User: A nanobody has to grip a site made of exposed strands and neighbouring helices, where nonpolar side chains sit among charged ones. How does it bury the first kind while satisfying the second? The target is a bacterial GIY-YIG domain-containing protein, possibly just one domain of it.

Target sequence: MSWFVYIVECCDETLYCGITCDIARRLNEHNGTLSGGAKYTASRRPVRLVASAEVESRAEAARIEARIKKLPKRKKLNFIASLKQI

Starting nanobody: QVQLVESGGGLVQAGGSLRLSCAASGRTSRFQVMGWFRQAQGKEREFVATIFWHVPGTYYTNSVKGRFTISRDDATNTVYLQMNSLKPEDTAIYYCAANKLFIDPEQSPQEYYKYWGQGTQVTVSS

In silico complex, binder last:
């Protein structure tokens, strides 16, 4: 099972970071074509994918997500771009 | 390791068509994006088109919109560039590229692509 960390840009240009095993399904959830999105993105639809990276495990995805959430907006994309490719 | 092999280049008259292929082999299951770049003699390599691996989506540079179509075949790990209405200005070496990270193409996509093919020459005569 593959795990991803991803970043979407909301309609108000804010960024939301999450993890998933299925990016296409998660985007549909965030945009409301499937149930199960997030409160933050539901009030800021539509969202679009602006970055993603496959990581080694769910635990690694969660660690990276936590790091990204603490970064200012302009550093989030640079951080994910700097991740080691597996 | 990862290999990208381009094919389908050649000489064609202006207004003609070519279809480029890029076959990916090796550890390709983690690619997020594949695409095409081109480099004309004496010029910098420029972005042409990308396609996403795990989500719907394509992106094209403005000069090829409506003429070029990027597509993929997941079963064979192959990406295609259908080039129609070719112009002499399209003459270049075309490079296939791929990456295991996705960053929005508007954020300098060339520097984020780690895997590159050797290129295939496209020559469009007037």
């Amino acid at each position: 099972m593959s795990w991803f960390v991803y970043i979407v840009e909301c309609c108000d240009e804010t960024l939301y970071c999450g993890i998933t095993c299925d990016i296409a399904r998660r985007l549909n959830e965030h945009n409301g074509t499937l149930s199960g999105g997030a409160k933050y993105t539901a009030s800021r639809r539509p969202v679009r994918l602006v970055a993603s990276a496959e990581v080694e495990s769910r635990a690694e995805a969660a660690r990276i997500e936590a790091r990204i959430k603490k970064l200012p907006k302009r550093k989030k994309l640079n951080f994910i771009a700097s991740l080691k490719q597996i | 390791q990862v290999q990208l092999v381009e094919s389908g280049g050649g000489l064609v008259q202006a207004g003609g068509s070519l279809r480029l292929s890029c076959a990916a082999s090796g550890r390709t299951s983690r690619f997020q994006v594949m695409g095409w770049f081109r480099q004309a003699q004496g010029k910098e390599r420029e972005f042409v088109a990308t396609i996403f691996w795990h989500v719907p989506g394509t992106y094209y540079t403005n000069s090829v919109k409506g003429r070029f179509t990027i597509s993929r075949d997941d079963a064979t790990n192959t990406v295609y560039l259908q080039m129609n209405s070719l112009k002499p200005e399209d003459t270049a070496i075309y490079y296939c590229a791929a990456n295991k990270l996705f960053i929005d193409p508007e954020q300098s996509p060339q520097e984020y692509y780690k895997y590159w093919g050797q290129g295939t020459q496209v020559t469009v005569s007037s």

Expert: All structures and binding effects here are computed, not measured. Numbering runs sequentially along each chain, with no antibody scheme.

At the start, the binder's CDR3 loop pairs backbone to backbone with the target strand at Val50 and Ser52, and touches helical Ala81 and nearby Gln85. CDR1 meets target Phe4, Ser52 and Glu54, while CDR2 reaches Phe4, Ile23 and Ala24. Each trial mutates the best design so far, initially this one.

User: Do L101G, D104Y and Y115F hurt binding?

Expert: Yes, they are predicted to hurt it. Binder Leu101 lies against target Ala53, Ala81 and Gln85, Asp104 forms a salt bridge with target Arg48, and Tyr115 only grazes Gln85. The variant cannot be placed reliably. Losing both a nonpolar side chain and a charge pair is a plausible cause.

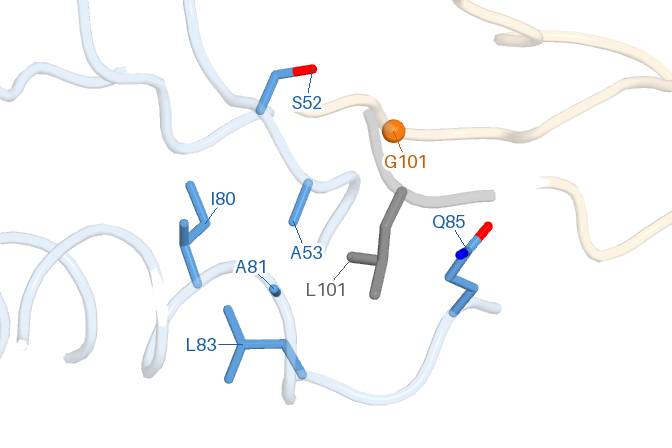
L101G near target Ala53, Ala81 and Gln85, with the old side chain gray, the new one orange and target residues blue. Each close-up shows one of several predicted models, with close polar atoms joined by dashes; a bond that most other predictions lack is treated as absent in the text.

User: I need a binder at least as good as the start. Does S29A, R30K and I103T clear that bar?

Expert: No, it falls short in the prediction. Binder Ser29 brushes target Glu54, Arg30 pairs with that acid, and Ile103 rests on target Ala81. The variant's position is again uncertain, though threonine's hydroxyl may suit that nonpolar spot poorly.

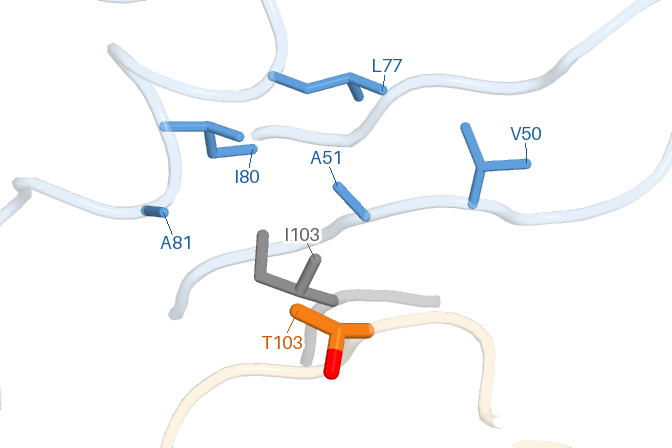
I103T with target Leu77, Ile80 and Ala81.

User: If the design acquires K100R, L101I and D104E, which way does binding move?

Expert: Upward, the model suggests, making this the best design so far. In CDR3, Ile101 keeps leucine's contacts and adds target Leu83. Arg100 preserves the hydrogen bonds to target Gln85 and Ile86, and Glu104 preserves the Arg48 salt bridge. In CDR2, His54 gains target Ile23, while Val55 trades Ile23 and Ala24 for Leu49. Better nonpolar fit may help, but no mutation is isolated.

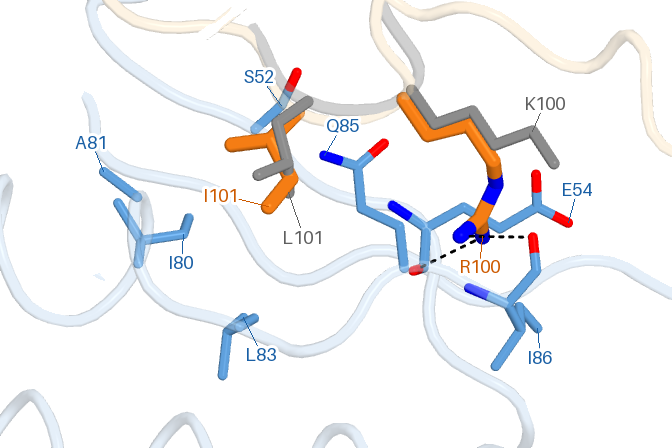
L101I and K100R with target Leu83, Gln85 and Ile86.

User: Briefly: R30S with G57R, and binding?

Expert: Predicted binding improves, and both are kept. CDR1's Arg30 by now only skims target Glu54, whereas serine sits against it. In CDR2, Gly57 has no lasting contact, but arginine hydrogen-bonds to the backbone of target Leu49, despite the like charge of nearby Arg48. Binder Ile101 and Ile103 also gain target Ile80 and Leu77, respectively, so the loop may seat better.

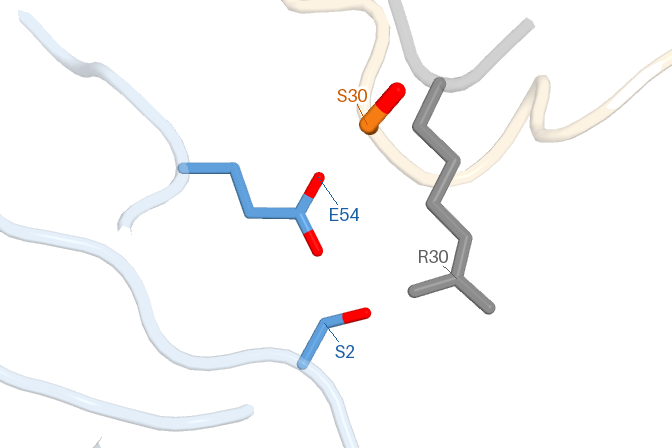
R30S with target Ser2 and Glu54.

User: Do S30N, I101M and Y112F weaken binding?

Expert: Yes, the predicted loss is large. Binder Asn30 adds a hydrogen bond to target Glu54, and position 112 makes no steady contact either way. But Met101 loses target Ala53 and Ile80, and binder Ile103 loses Ala51 and Leu77. Flexible methionine may fill the space between strand and helix less well than isoleucine.

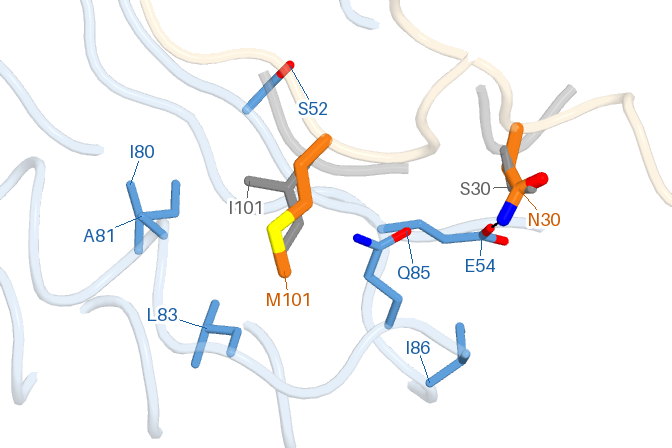
I101M and S30N with target Glu54, Ile80 and Leu83.

User: Does I103V with P109R at least equal the best design so far?

Expert: Yes, it surpasses it in the model, and both mutations carry forward. Binder Val103 gives up target Ala51 but still covers Leu77, Ile80 and Ala81. Position 109, also in CDR3, stays clear of the target. Valine evidently suffices, but the contacts don't explain the gain.

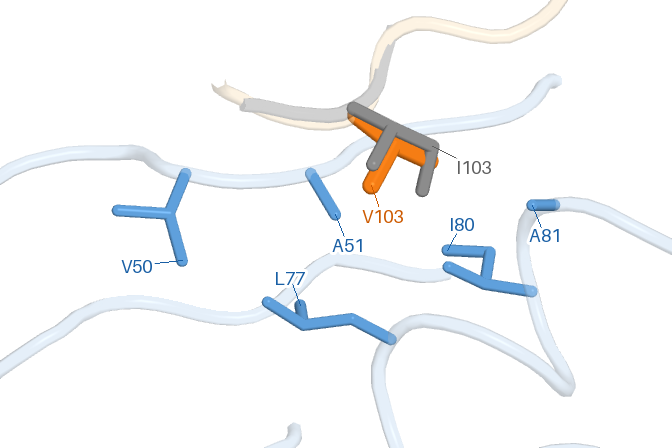
I103V with target Ala51, Leu77, Ile80 and Ala81.

User: Suppose it acquires F52Y and R57N. Where does binding go?

Expert: Probably nowhere: the prediction stays about flat, and neither is kept. Binder position 52, in CDR2, has no stable contact with either ring. Asn57 loses the bond to target Leu49 but also removes the like charge beside Arg48, and these effects may cancel.

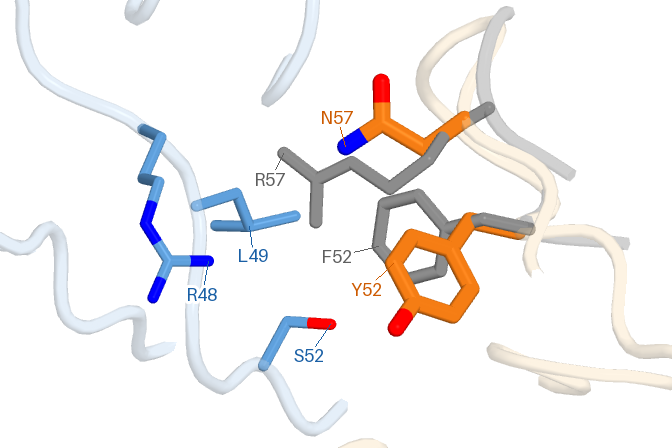
R57N and F52Y with target Arg48, Leu49 and Ser52.

User: What about I101V with F102Y?

Expert: That impairs predicted binding. The shorter binder Val101 no longer reaches target Leu83. Tyr102 keeps phenylalanine's contacts with target Leu49, Val50, Ala51 and Ser52, and adds a hydrogen bond to the Leu49 backbone. That bond may not repay the lost contact or the cost of shedding water from a hydroxyl.

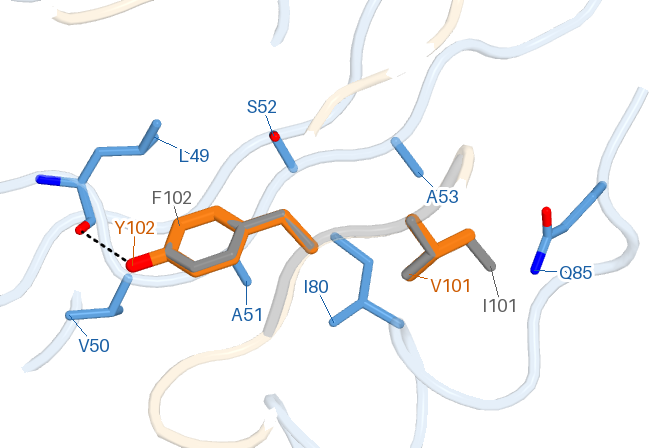
I101V and F102Y with target Leu49, Ala51, Ala53 and Ile80.

User: Do I101L and K114G hurt?

Expert: Yes, modelled binding drops sharply. Binder Leu101 keeps target Ala53 and Leu83 but loses Ile80 and Gln85. In CDR3, Gly114 gives up lysine's hydrogen bond to the Gln85 backbone. Binder Tyr115 gains a bond to target Ile86, and Val55 regains Leu49, without rescuing the design. Isoleucine's shape may matter, though glycine could share the blame.

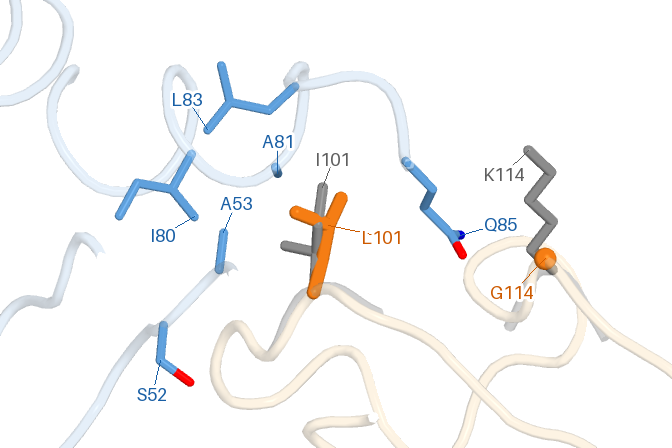
I101L and K114G with target Ala53, Ile80, Leu83 and Gln85.

User: Does N99L, E106L and K114D meet the standard of the best design so far?

Expert: Yes, it is predicted to exceed it, and all three CDR3 mutations stay. Binder Asp114 exchanges lysine's Gln85 contacts for a salt bridge with target Lys84. Leu99 drops asparagine's bond to Gln85, and position 106 remains away from the target. Binder Arg100 and Ile101 also let go of Gln85, while Val55 meets Leu49. The new charge pair plausibly outweighs those losses.

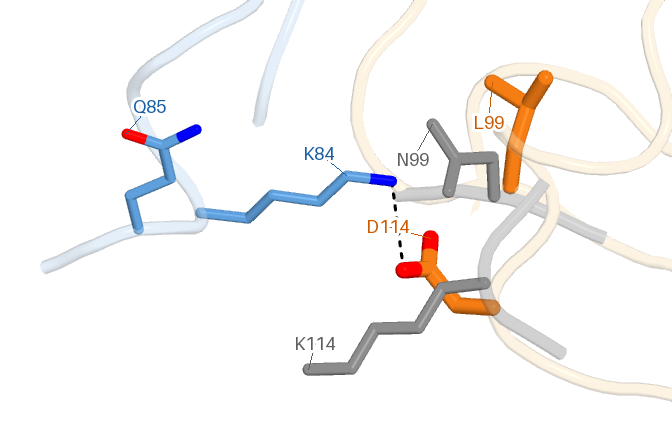
K114D and N99L with target Lys84 and Gln85.

User: With Q32H, R57D and Y112N added, which direction does binding take?

Expert: Steeply downward, by prediction. In CDR1, His32 retains glutamine's contacts with target Phe4, Ser52 and Ala53, and binder Asn112 retains the backbone bond to target Lys84. Binder Asp57 loses the Leu49 bond and forms no pair with Arg48. Since asparagine loses that bond with little apparent cost, the contacts leave this drop unexplained.

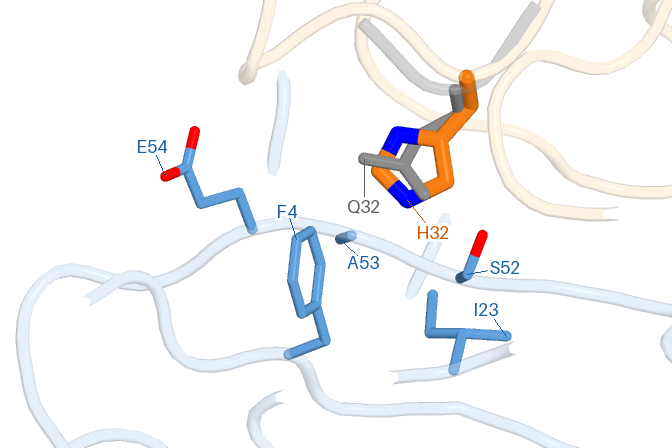
Q32H with target Phe4, Ser52 and Ala53.

User: In short, what do S30Y, R57V and R100G do?

Expert: They greatly impair computed binding. Binder Tyr30 leans on target Glu54 but loses serine's backbone hydrogen bond to it. Binder Val57 and Val55 both leave target Leu49. Arg100 only brushes the strand, yet glycine there could loosen CDR3. The causes can't be separated.

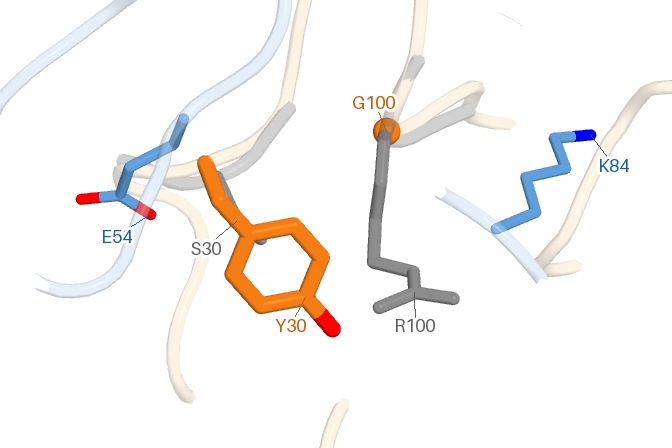
R100G and S30Y with target Glu54 and Lys84.

User: Are R27E, F102H and V103P harmful?

Expert: Yes, severely in the prediction, and no dependable binding arrangement emerges. CDR1's Arg27 pairs with target Glu54, which glutamate would be expected to repel. Histidine makes binder position 102 more polar against target Leu49 and Ala51, and proline at 103 could distort the backbone that pairs with the strand.

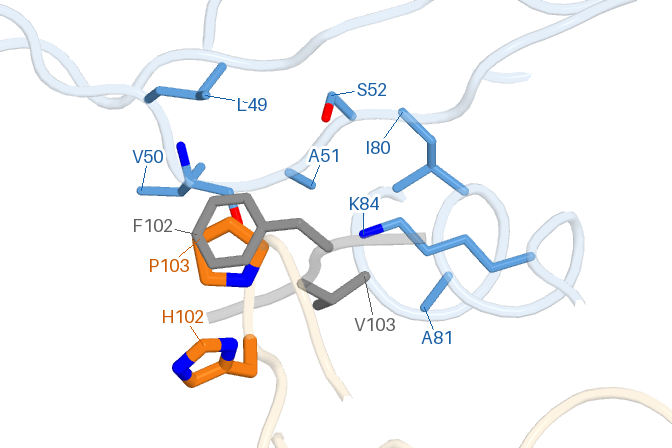
V103P and F102H with target Leu49, Ala51, Ser52 and Ile80.

User: Does V103F with E104V hold up against the best design so far?

Expert: No, it is predicted to fall far short. Binder Phe103 touches target Ala51 and Ala81 but loses Leu77 and Ile80, suggesting the ring is too bulky for valine's place. Binder Val104 keeps the backbone pairing with target Val50 but forfeits the Arg48 salt bridge.

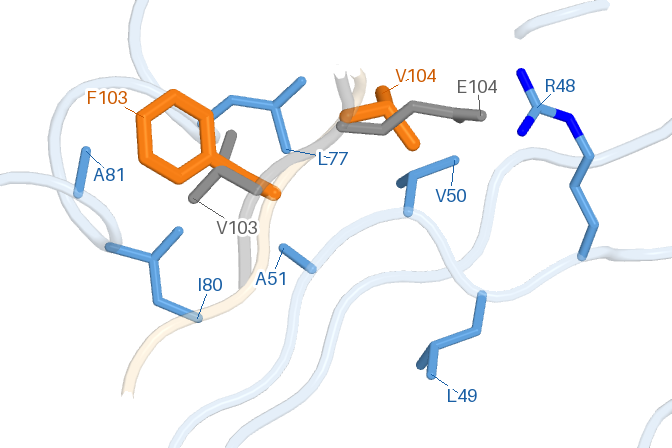
V103F and E104V with target Arg48, Val50, Leu77 and Ile80.

User: If CDR1 takes on S29F and M34I, how does binding shift?

Expert: It stays roughly level in the model, so neither is adopted. Binder Phe29 replaces serine's hydrogen bonds to target Ser2 and Glu54 with surface contact, and Ser30 loses its Glu54 bond. Position 34 stays off the interface. The ring's contact may compensate for the lost bonds.

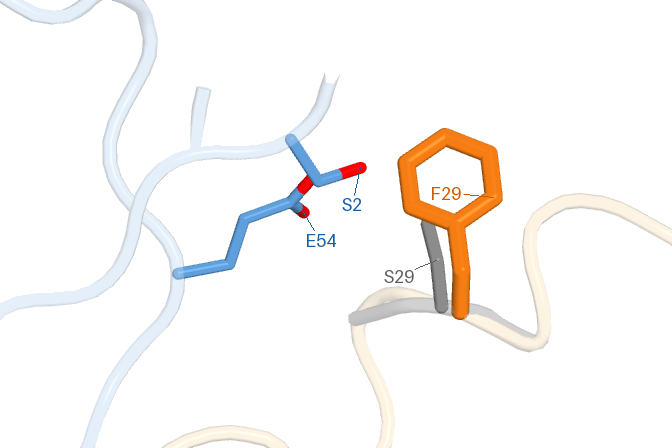
S29F with target Ser2 and Glu54.

User: And the effect of V103Y with D114Y?

Expert: A large predicted loss. Binder Tyr103 hydrogen-bonds to target Asn78 but loses Ile80, while Tyr114 abandons the Lys84 salt bridge to lie against Gln85. Binder Arg100 regains bonds to target Gln85 and Ile86. These hydrogen bonds apparently cannot replace the snug fit and charge pair.

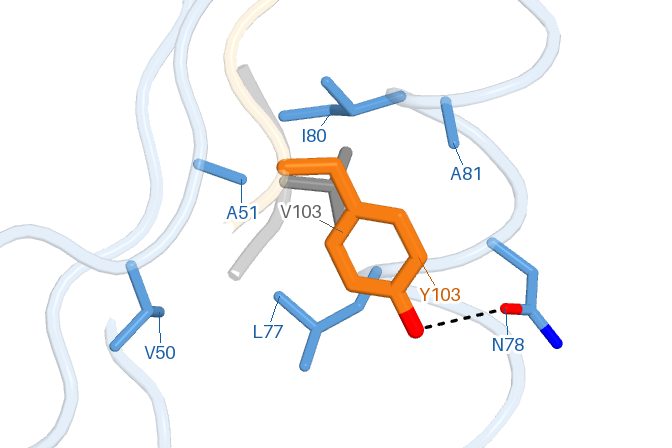
V103Y with target Leu77, Asn78, Ile80 and Ala81.

User: Do Q110V and Y112A cost any binding?

Expert: No, predicted binding is essentially unchanged, and the best design so far stands. Binder position 110 has no persistent contact before or after. Ala112 loses tyrosine's backbone bond to target Lys84, suggesting that this bond and the ring contribute little.

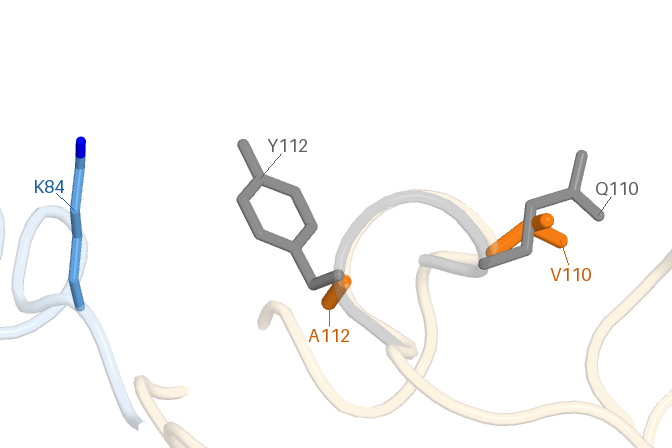
Y112A and Q110V with target Lys84.

User: Is a variant with Q32D, R57K and F102V at least as good?

Expert: No, it is far worse by prediction, and its placement is unreliable. Aspartate would put a charge where binder Gln32 meets target Phe4 and Ala53, and valine would cover less of the strand than binder Phe102. Lys57 keeps the positive charge, but its bond to target Leu49 is uncertain.

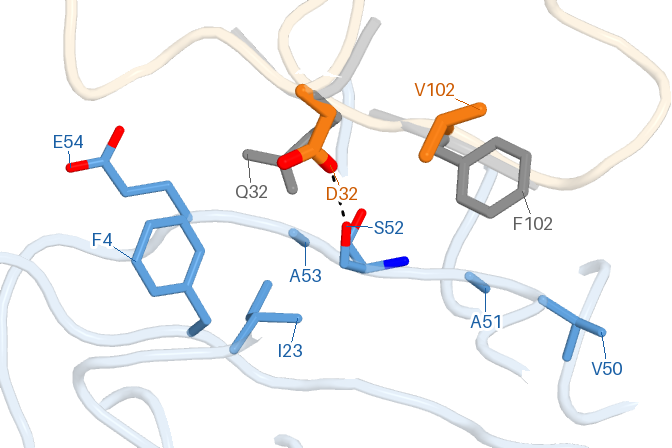
Q32D and F102V with target Phe4, Val50, Ala51 and Ser52.

User: Which design comes out best overall?

Expert: The one completed by N99L, E106L and K114D, which also carries R30S, G57R, K100R, L101I, I103V, D104E and P109R. It is predicted to bind far better than the start, with a confidently modelled interface.

Final sequence: QVQLVESGGGLVQAGGSLRLSCAASGRTSSFQVMGWFRQAQGKEREFVATIFWHVPRTYYTNSVKGRFTISRDDATNTVYLQMNSLKPEDTAIYYCAALRIFVEPLQSRQEYYDYWGQGTQVTVSS

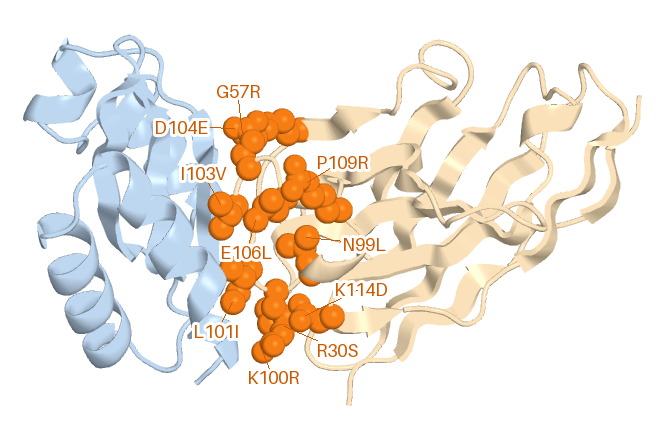
The whole final complex, with the target pale blue, the binder pale orange and side chains that differ from the start as orange spheres.

User: So what does this target want from a binder?

Expert: The predictions favor a CDR3 that pairs with the target backbone at Val50 and Ser52 and presents closely fitting nonpolar side chains. That means isoleucine at binder 101 against target Ala53, Ile80 and Leu83, phenylalanine at 102 over Leu49 to Ala51, and compact valine at 103 against Leu77, Ile80 and Ala81.

Around this core, they favor acids at binder 104 and 114, facing target Arg48 and Lys84. In CDR1, Arg27 and Ser30 engage target Glu54 and neutral Gln32 meets Ser52, while CDR2's His54 and Val55 cover target Phe4, Ile23 and Leu49. Binder positions 29 and 112 look more permissive, and 57 tolerates asparagine.

Because the mutations come in groups, each preference is an inference. Still, the predictions argue against replacing Ile101 or Phe102, putting a ring or polar group at 103, removing either acid, or trading close nonpolar fit for an extra hydrogen bond.